Scientist: The target is an RNA methyltransferase from Hyphomicrobiales, possibly just one domain of it, and the binder is a nanobody.

Target: MDERTILAAIEAAASPHGETGRIAMFGGTAVLLGGNMVAALSPRGLLLRVGRDQHAAALSRPGTRPMEMRGRTMEGYLYVDPAGLDEDTLAQWVAMTVGHVAGLPAKAARKARGPKKAEGL

Starting nanobody: QVQLVETGGGLVQTGGSLRLSCKASGRTLNINPVGWFRQAPGKERDFVAKIRWRTRATTYADSVKGRFTISRDNASNMVYLLMNNLKPEDTAVYYCAARVYVLVGFDEVEEVIYWGQGTQVTVSS

A model of the two together, with the target as the first chain:
């Protein structure tokens, strides 16, 4: 599946749960829900935020590998090879990932730049 | 990281029309949404309209619904505010604003609001 299709599917699944967005993150493009990363797609693969409670079960599935940073496994995150994805397997991963992230508190902290608050934006 | 520049303000008669433009530059992938605010003399800066960057979903303040239209050009980083049937109470400095996601740690994201410098709209009676 191509990048555009993958990211659109993630956004579509996340949007009923709150505000979605995108940001450059982890060397690719990430989709946010309520300011929290859901997934990111880069040449390294599809990074999924499944959360600590689902981490071990998610890693037992074929085509997964842990996310490592500076010699450390980042619990709650894993990579899936997008070449092995079809619509059904992507939907299963997205449901797992969005299910976790939708339960997280929305990011409330904001920095105003300028003399006025941005109520409504 | 993001710069916003408004153009298109000016003097217009009651009942007239004016189109404001906002050029966004920099890391525009991270924008969602872009909107317009206005500030009349002695008043606080008030929300006018916003548009989601990717879906183009729009939201309007009640005072401008049916008269103002916010839009985005697919081929550019331009956001427009078409203002029809203008009234003296629409006189204000109009500001473009963008909410931008900024990565501040490993998986920590903050929202930062960027503002343009503003463009004056004056509606004469």
């Amino acid at each position: 599946m191509d990048e555009r299709t993958i990211l659109a599917a993630i956004e579509a699944a996340a949007s009923p749960h709150g505000e979605t967005g995108r940001i450059a993150m982890f060397g690719g493009t990430a989709v946010l829900l309520g300011g929290n990363m859901v997934a990111a797609l880069s040449p390294r693969g599809l990074l999924l935020r499944v959360g600590r409670d689902q981490h071990a079960a998610a890693l037992s599935r074929p085509g997964t590998r842990p996310m490592e940073m500076r010699g450390r496994t980042m619990e709650g995150y894993l990579y899936v090879d997008p070449a092995g994805l079809d619509e059904d397997t992507l939907a299963q991963w997205v449901a797992m990932t969005v299910g976790h992230v939708a339960g997280l508190p929305a990011k409330a902290a904001r920095k105003a730049r300028g003399p006025k608050k941005a109520e409504g934006l | 990281q993001v710069q916003l520049v408004e153009t298109g303000g000016g003097l217009v008669q009651t009942g007239g029309s004016l189109r404001l433009s906002c050029k966004a530059s920099g890391r525009t992938l991270n924008i969602n949404p872009v909107g317009w605010f206005r500030q009349a003399p002695g008043k606080e800066r008030d929300f006018v309209a916003k548009i989601r960057w990717r879906t183009r979903a729009t939201t309007y303040a009640d005072s401008v619904k049916g008269r103002f239209t916010i839009s985005r050009d697919n081929a550019s980083n331009m956001v427009y505010l078409l203002m029809n049937n203008l009234k003296p109470e629409d006189t204000a400095v109009y500001y473009c604003a963008a909410r931008v996601y900024v990565l501040v740690g490993f998986d920590e994201v903050e929202e930062v609001i960027y503002w343009g410098q503003g463009t004056q709209v004056t509606v004469s009676s």

Where do they meet?

Colleague: Along the target's strand from Thr20 to Met25, at a nearby methionine-rich patch, and on the basic tail ending in Leu121. Numbering is sequential along each chain, without an antibody scheme. All the structures and effects here come from computer prediction, and none from measurement.

Scientist: What does A98G do, at the base of the binder's CDR3?

Colleague: It is predicted to destabilize the complex. Ala98 only grazes the target's Leu121, yet with glycine the binder has no reliable placement. The methyl group may help keep the loop in shape.

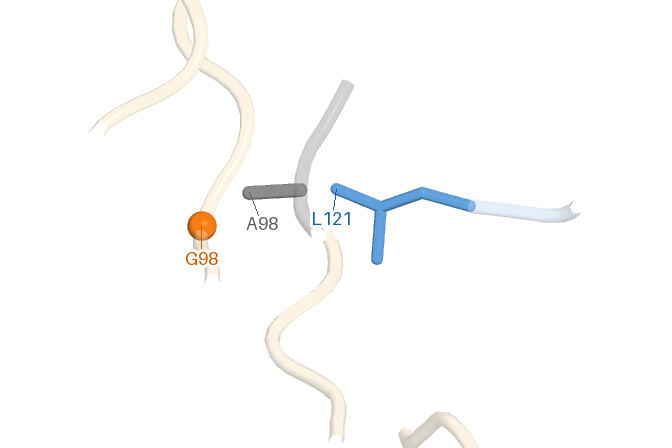
A98G beside target Leu121, with the old side chain gray, the new one orange and target residues blue. Here and below, any dashes link polar atoms that lie close in one sampled model; the text counts only contacts that most of the models share.

Scientist: And F106Y, further along CDR3?

Colleague: The modelled interface deteriorates. Phe106 nestles among the target's Phe26, Met67, Met69, Met74 and Tyr77, whereas the tyrosine variant's position is uncertain. This largely nonpolar pocket probably accommodates a hydroxyl poorly.

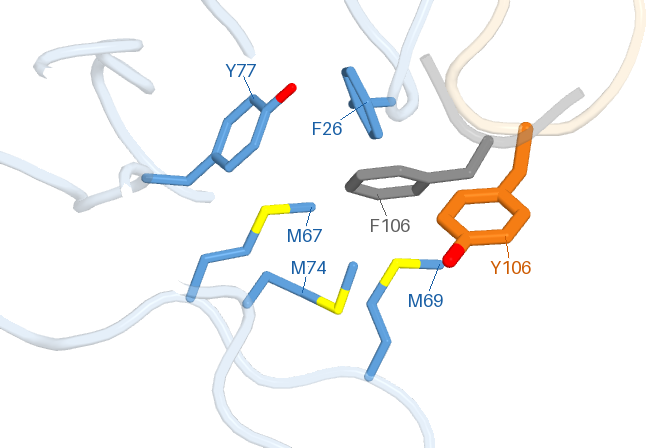
F106Y with target Phe26, Met67, Met69, Met74 and Tyr77.

Scientist: What about Y101Q in the same loop?

Colleague: That variant is less likely to bind, by the model. Tyr101 lies against the target's Gly21, Ile23 and Leu32. Glutamine gives no convincing arrangement, perhaps because a flexible amide cannot cover that surface as a ring does.

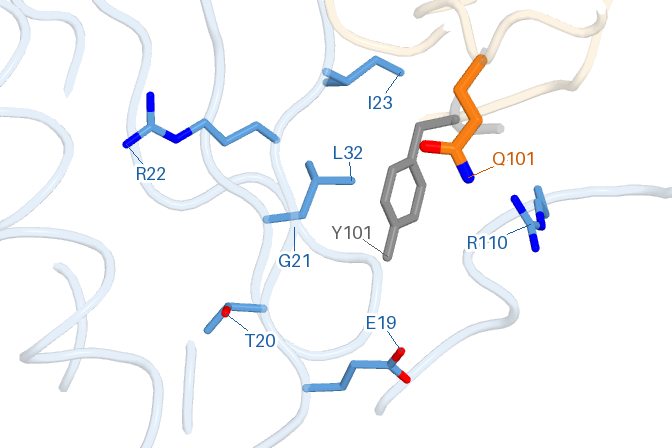
Y101Q with target Gly21, Ile23 and Leu32.

Scientist: How does L103S, also in CDR3, fare?

Colleague: The modelled interface holds about level. Leu103 rests on the target's Met25, while serine just brushes Ile23 and Met25. That hydrophobic contact seems dispensable.

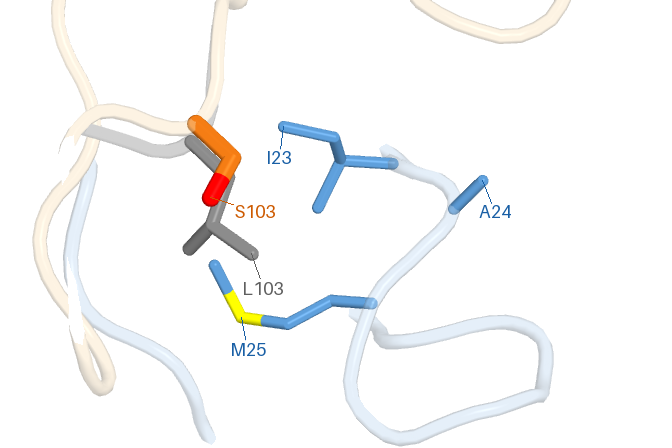
L103S with target Ile23 and Met25.

Scientist: And I113V, near the end of CDR3?

Colleague: Predicted stability hardly moves. Valine, a slightly smaller branched side chain, keeps isoleucine's contacts with the target's Ala118 and Leu121. A backbone hydrogen bond to target Arg113 appears, without evident benefit.

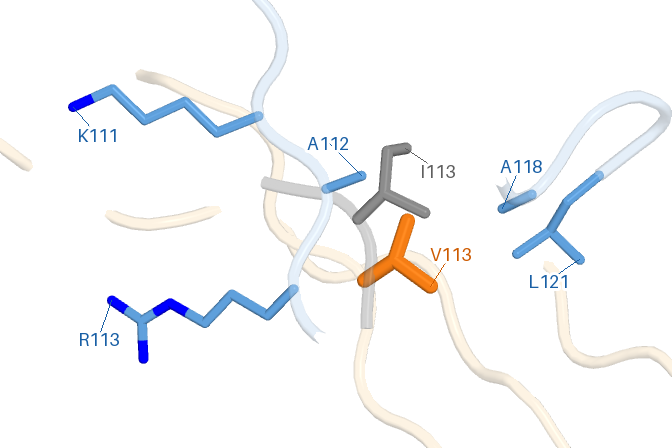
I113V with target Arg113, Ala118 and Leu121.

Scientist: What happens with Y101L?

Colleague: The change is predicted to destabilize the complex. Tyrosine's fit against the target's Gly21, Ile23 and Leu32 gives way to an unresolved binding mode. With glutamine also falling short, tyrosine's flat ring or its reach may matter more than hydrophobicity alone.

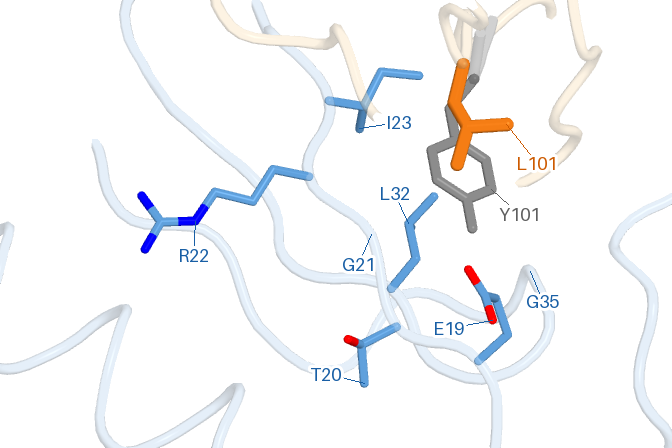
Y101L with target Gly21, Ile23 and Leu32.

Scientist: What about E111T in CDR3?

Colleague: The modelled interface improves, and this variant becomes the baseline. Glu111 forms a salt bridge with the target's Arg110. Threonine instead hydrogen-bonds to the backbone of target Ala108 and Ala109, and its own backbone pairs with Arg110's. A short polar side chain may hold the tail more snugly.

Elsewhere, binder Tyr101 trades target Ile23 for Gly35, binder Trp115 reaches target Gly114, and binder Asn30 loses its hydrogen bond to target Ala24.

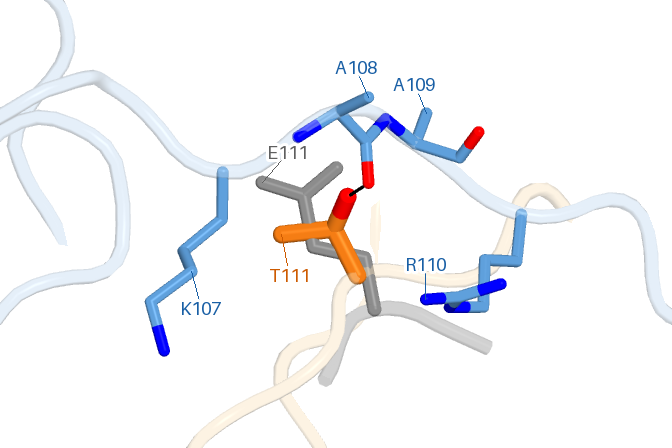
E111T with target Ala108, Ala109 and Arg110.

Scientist: With Thr111 in place, what does R99F do, early in CDR3?

Colleague: By the model, binding becomes far less likely. Arg99 hydrogen-bonds to the backbone of the target's Leu121, and the phenylalanine variant cannot be placed with confidence. Its ring offers neither a donor nor a positive charge, which probably matters at the target's chain end.

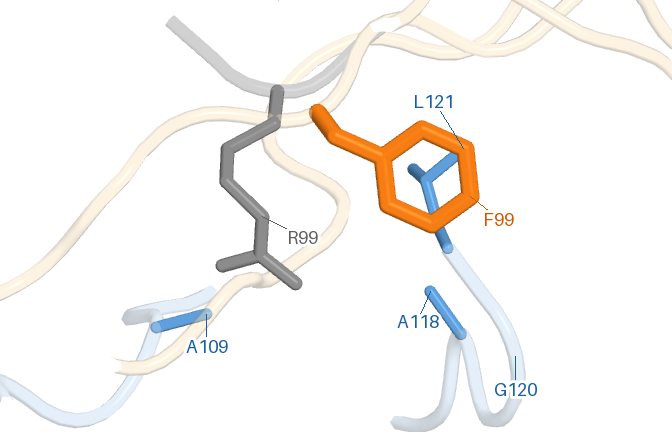
R99F laid onto the earlier design's pose, with target Ala118, Gly120 and Leu121.

Scientist: How does I113V behave on this baseline?

Colleague: Predicted stability is again about the same. Valine retains the target's Ala118 and Leu121 but misses Ala109, which isoleucine now touches. Other contacts shuffle without net effect, and Ile113 stays.

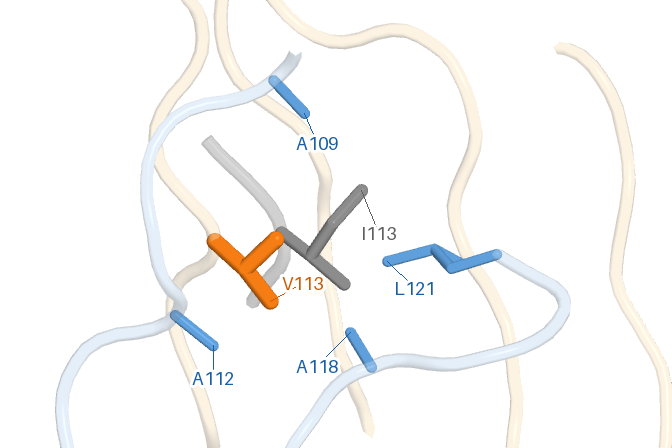
I113V with target Ala109, Ala118 and Leu121.

Scientist: And A98D?

Colleague: It is predicted to destabilize the complex severely. Alanine's faint contact with target Leu121 explains little, and aspartate leaves the binder's position in doubt. Taken with glycine, this suggests a structural spot suited to a small nonpolar side chain.

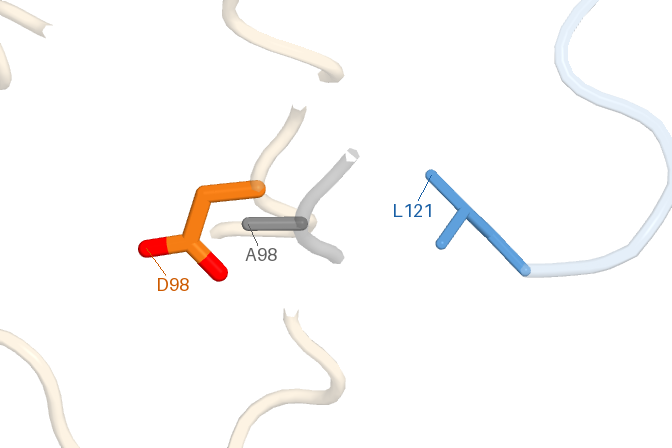
A98D beside target Leu121.

Scientist: What comes of V109H in CDR3?

Colleague: The modelled interface deteriorates sharply. Val109 sits against the target's Ile23 and Leu32, while histidine yields no trustworthy fit. A larger, polar ring probably suits that aliphatic surface badly.

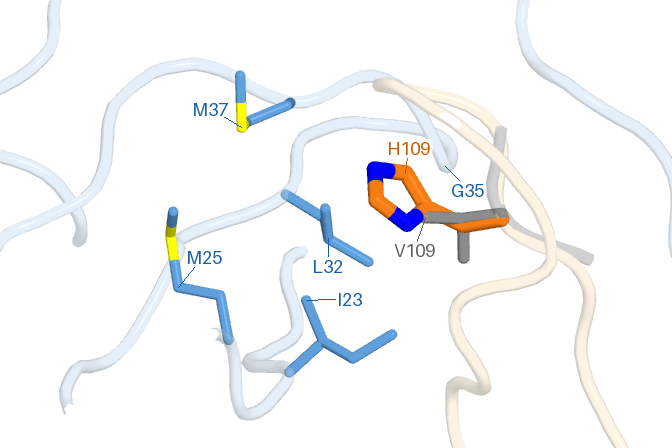
V109H with target Ile23 and Leu32.

Scientist: What about K50F in CDR2?

Colleague: The variant is about as likely to bind, by the model, so the baseline stands. Lys50 hydrogen-bonds to the target's Gly120 backbone and touches Leu121, whereas phenylalanine has no consistent partner. Binder Pro33 and Phe37 also lose tail contacts, but Leu29, Arg52 and Tyr101 gain contacts with target Arg22, Glu19 and Ile23, respectively, which may compensate.

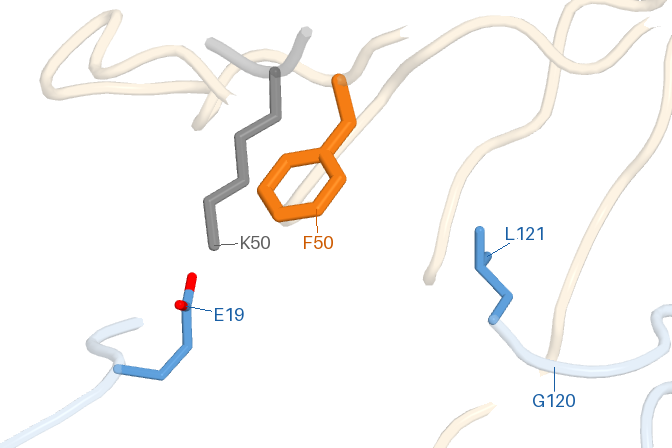
K50F with target Glu19, Gly120 and Leu121.

Scientist: And V109N?

Colleague: The prediction is a strongly destabilized complex, with no settled pose. Asparagine is much nearer valine's size than histidine is, so polarity against the target's Ile23 and Leu32 looks like the shared problem.

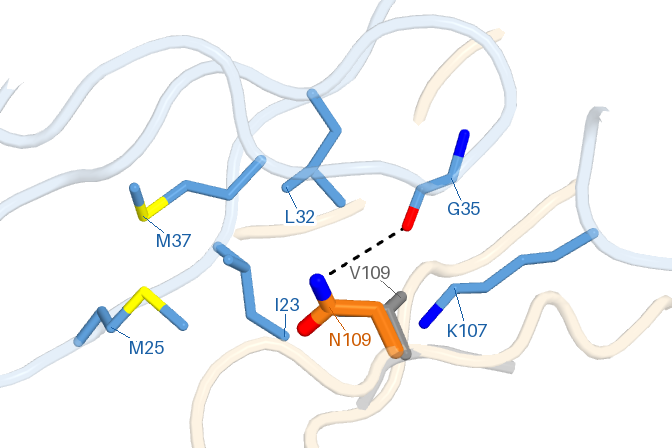
V109N with target Ile23 and Leu32.

Scientist: What does N30F do in CDR1?

Colleague: Binding is much less likely, by the model. Asn30 tucks against the target's Ile23, and with phenylalanine the docking becomes uncertain. The ring may be too bulky so close to the strand.

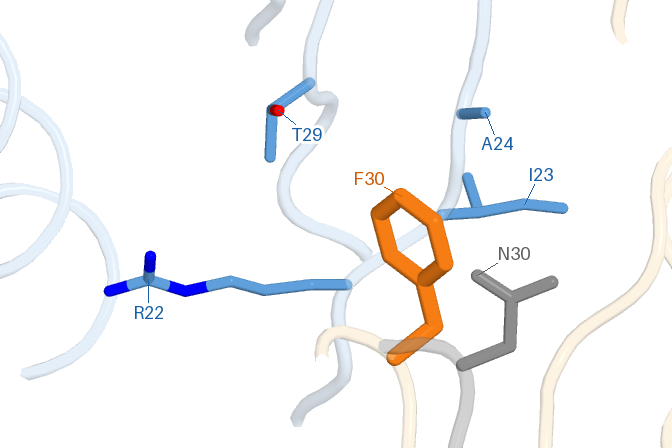
N30F with target Arg22, Ile23 and Ala24.

Scientist: How about P33A, also in CDR1?

Colleague: The modelled interface improves greatly, making this the new baseline. Pro33 leans on the target's Leu121, which alanine scarcely reaches. However, binder Leu29 gains contacts with target Arg22, Ala24 and Thr29, so removing proline's backbone constraint may let CDR1 settle against the target. The gain comes even though binder Asn32 loses its hydrogen bond to target Thr20, and Arg45 and Tyr101 part from target Pro115 and Gly35.

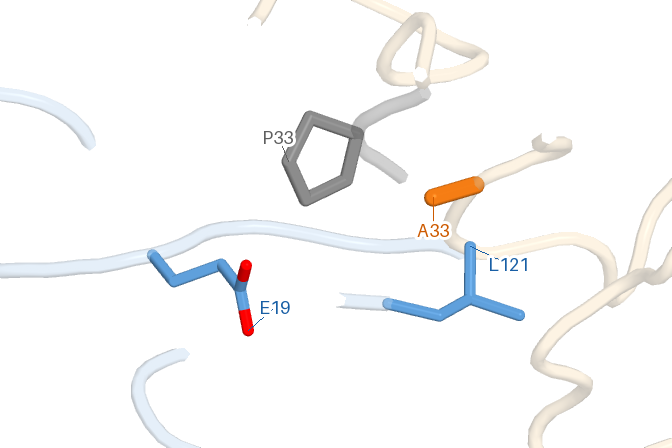
P33A with target Glu19 and Leu121.

Scientist: With Thr111 and Ala33 carried forward, what does I113Y do?

Colleague: It is predicted to destabilize the complex. Tyrosine keeps isoleucine's contacts with the target's Ala112, Ala118 and Leu121, and even adds a hydrogen bond to Leu121's backbone. But binder Asp107 no longer rests against target Tyr77. The contacts don't fully explain the result, though extra bulk may shift CDR3.

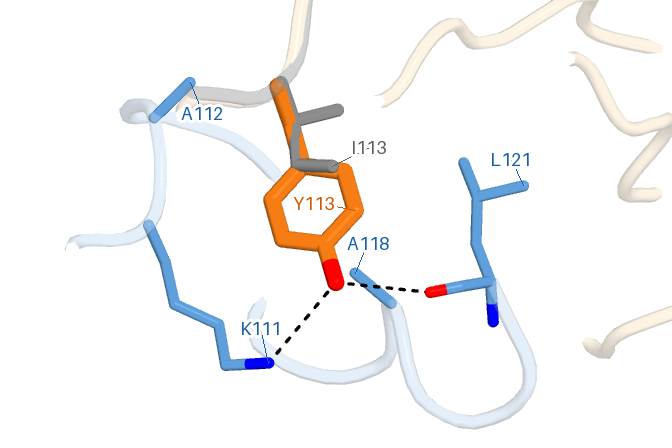
I113Y with target Ala112, Ala118 and Leu121.

Scientist: And N32D in CDR1?

Colleague: The modelled interface deteriorates badly. Asn32 now hydrogen-bonds to the target's Glu19, and aspartate puts a negative charge beside that carboxylate, probably causing repulsion. The salt bridge between binder Glu110 and target Arg110 also disappears.

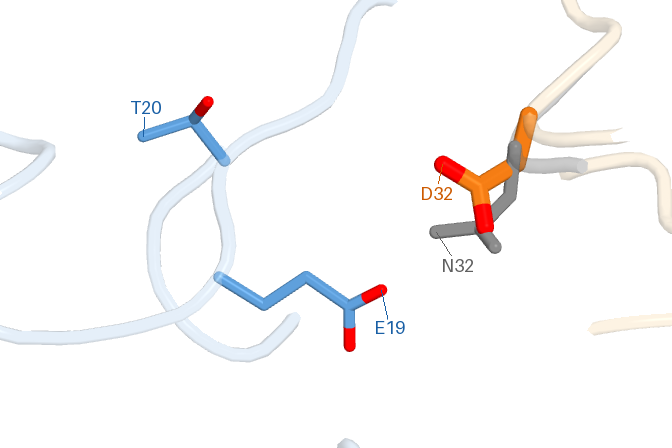
N32D with target Glu19 and Thr20.

Scientist: Which design is best overall?

Colleague: P33A+E111T. By the model it is far more likely to bind than the starting nanobody, though confidence in its interface is only moderate.

Its sequence is: QVQLVETGGGLVQTGGSLRLSCKASGRTLNINAVGWFRQAPGKERDFVAKIRWRTRATTYADSVKGRFTISRDNASNMVYLLMNNLKPEDTAVYYCAARVYVLVGFDEVETVIYWGQGTQVTVSS

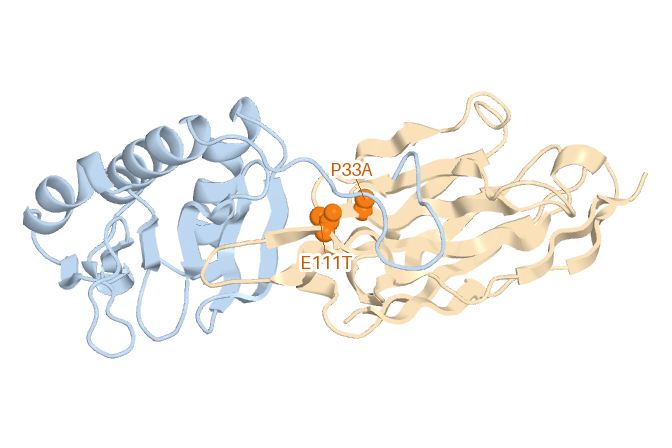
The whole final complex, with the target pale blue, the binder pale orange and the side chains changed by P33A+E111T as orange spheres.

Scientist: So what does this target want from a binder?

Colleague: The predictions favor a hydrophobic grip from CDR3: Phe106 in the methionine-rich pocket, with aromatic Tyr101 and aliphatic Val109 over the target's Ile23 and Leu32. For the target's tail, they favor hydrogen bonds to its backbone, from Arg99 and a short polar residue like Thr111, plus isoleucine or valine at binder position 113. In CDR1 they favor alanine over proline at 33, and small neutral amides at 30 and 32. Ala98 is best kept, while binder positions 50 and 103 tolerate the changes tried.

The predictions disfavor polar side chains at binder position 109, a hydroxyl on Phe106, glycine or aspartate at 98, aromatic rings at 30, 99 or 113, and a negative charge facing the target's Glu19.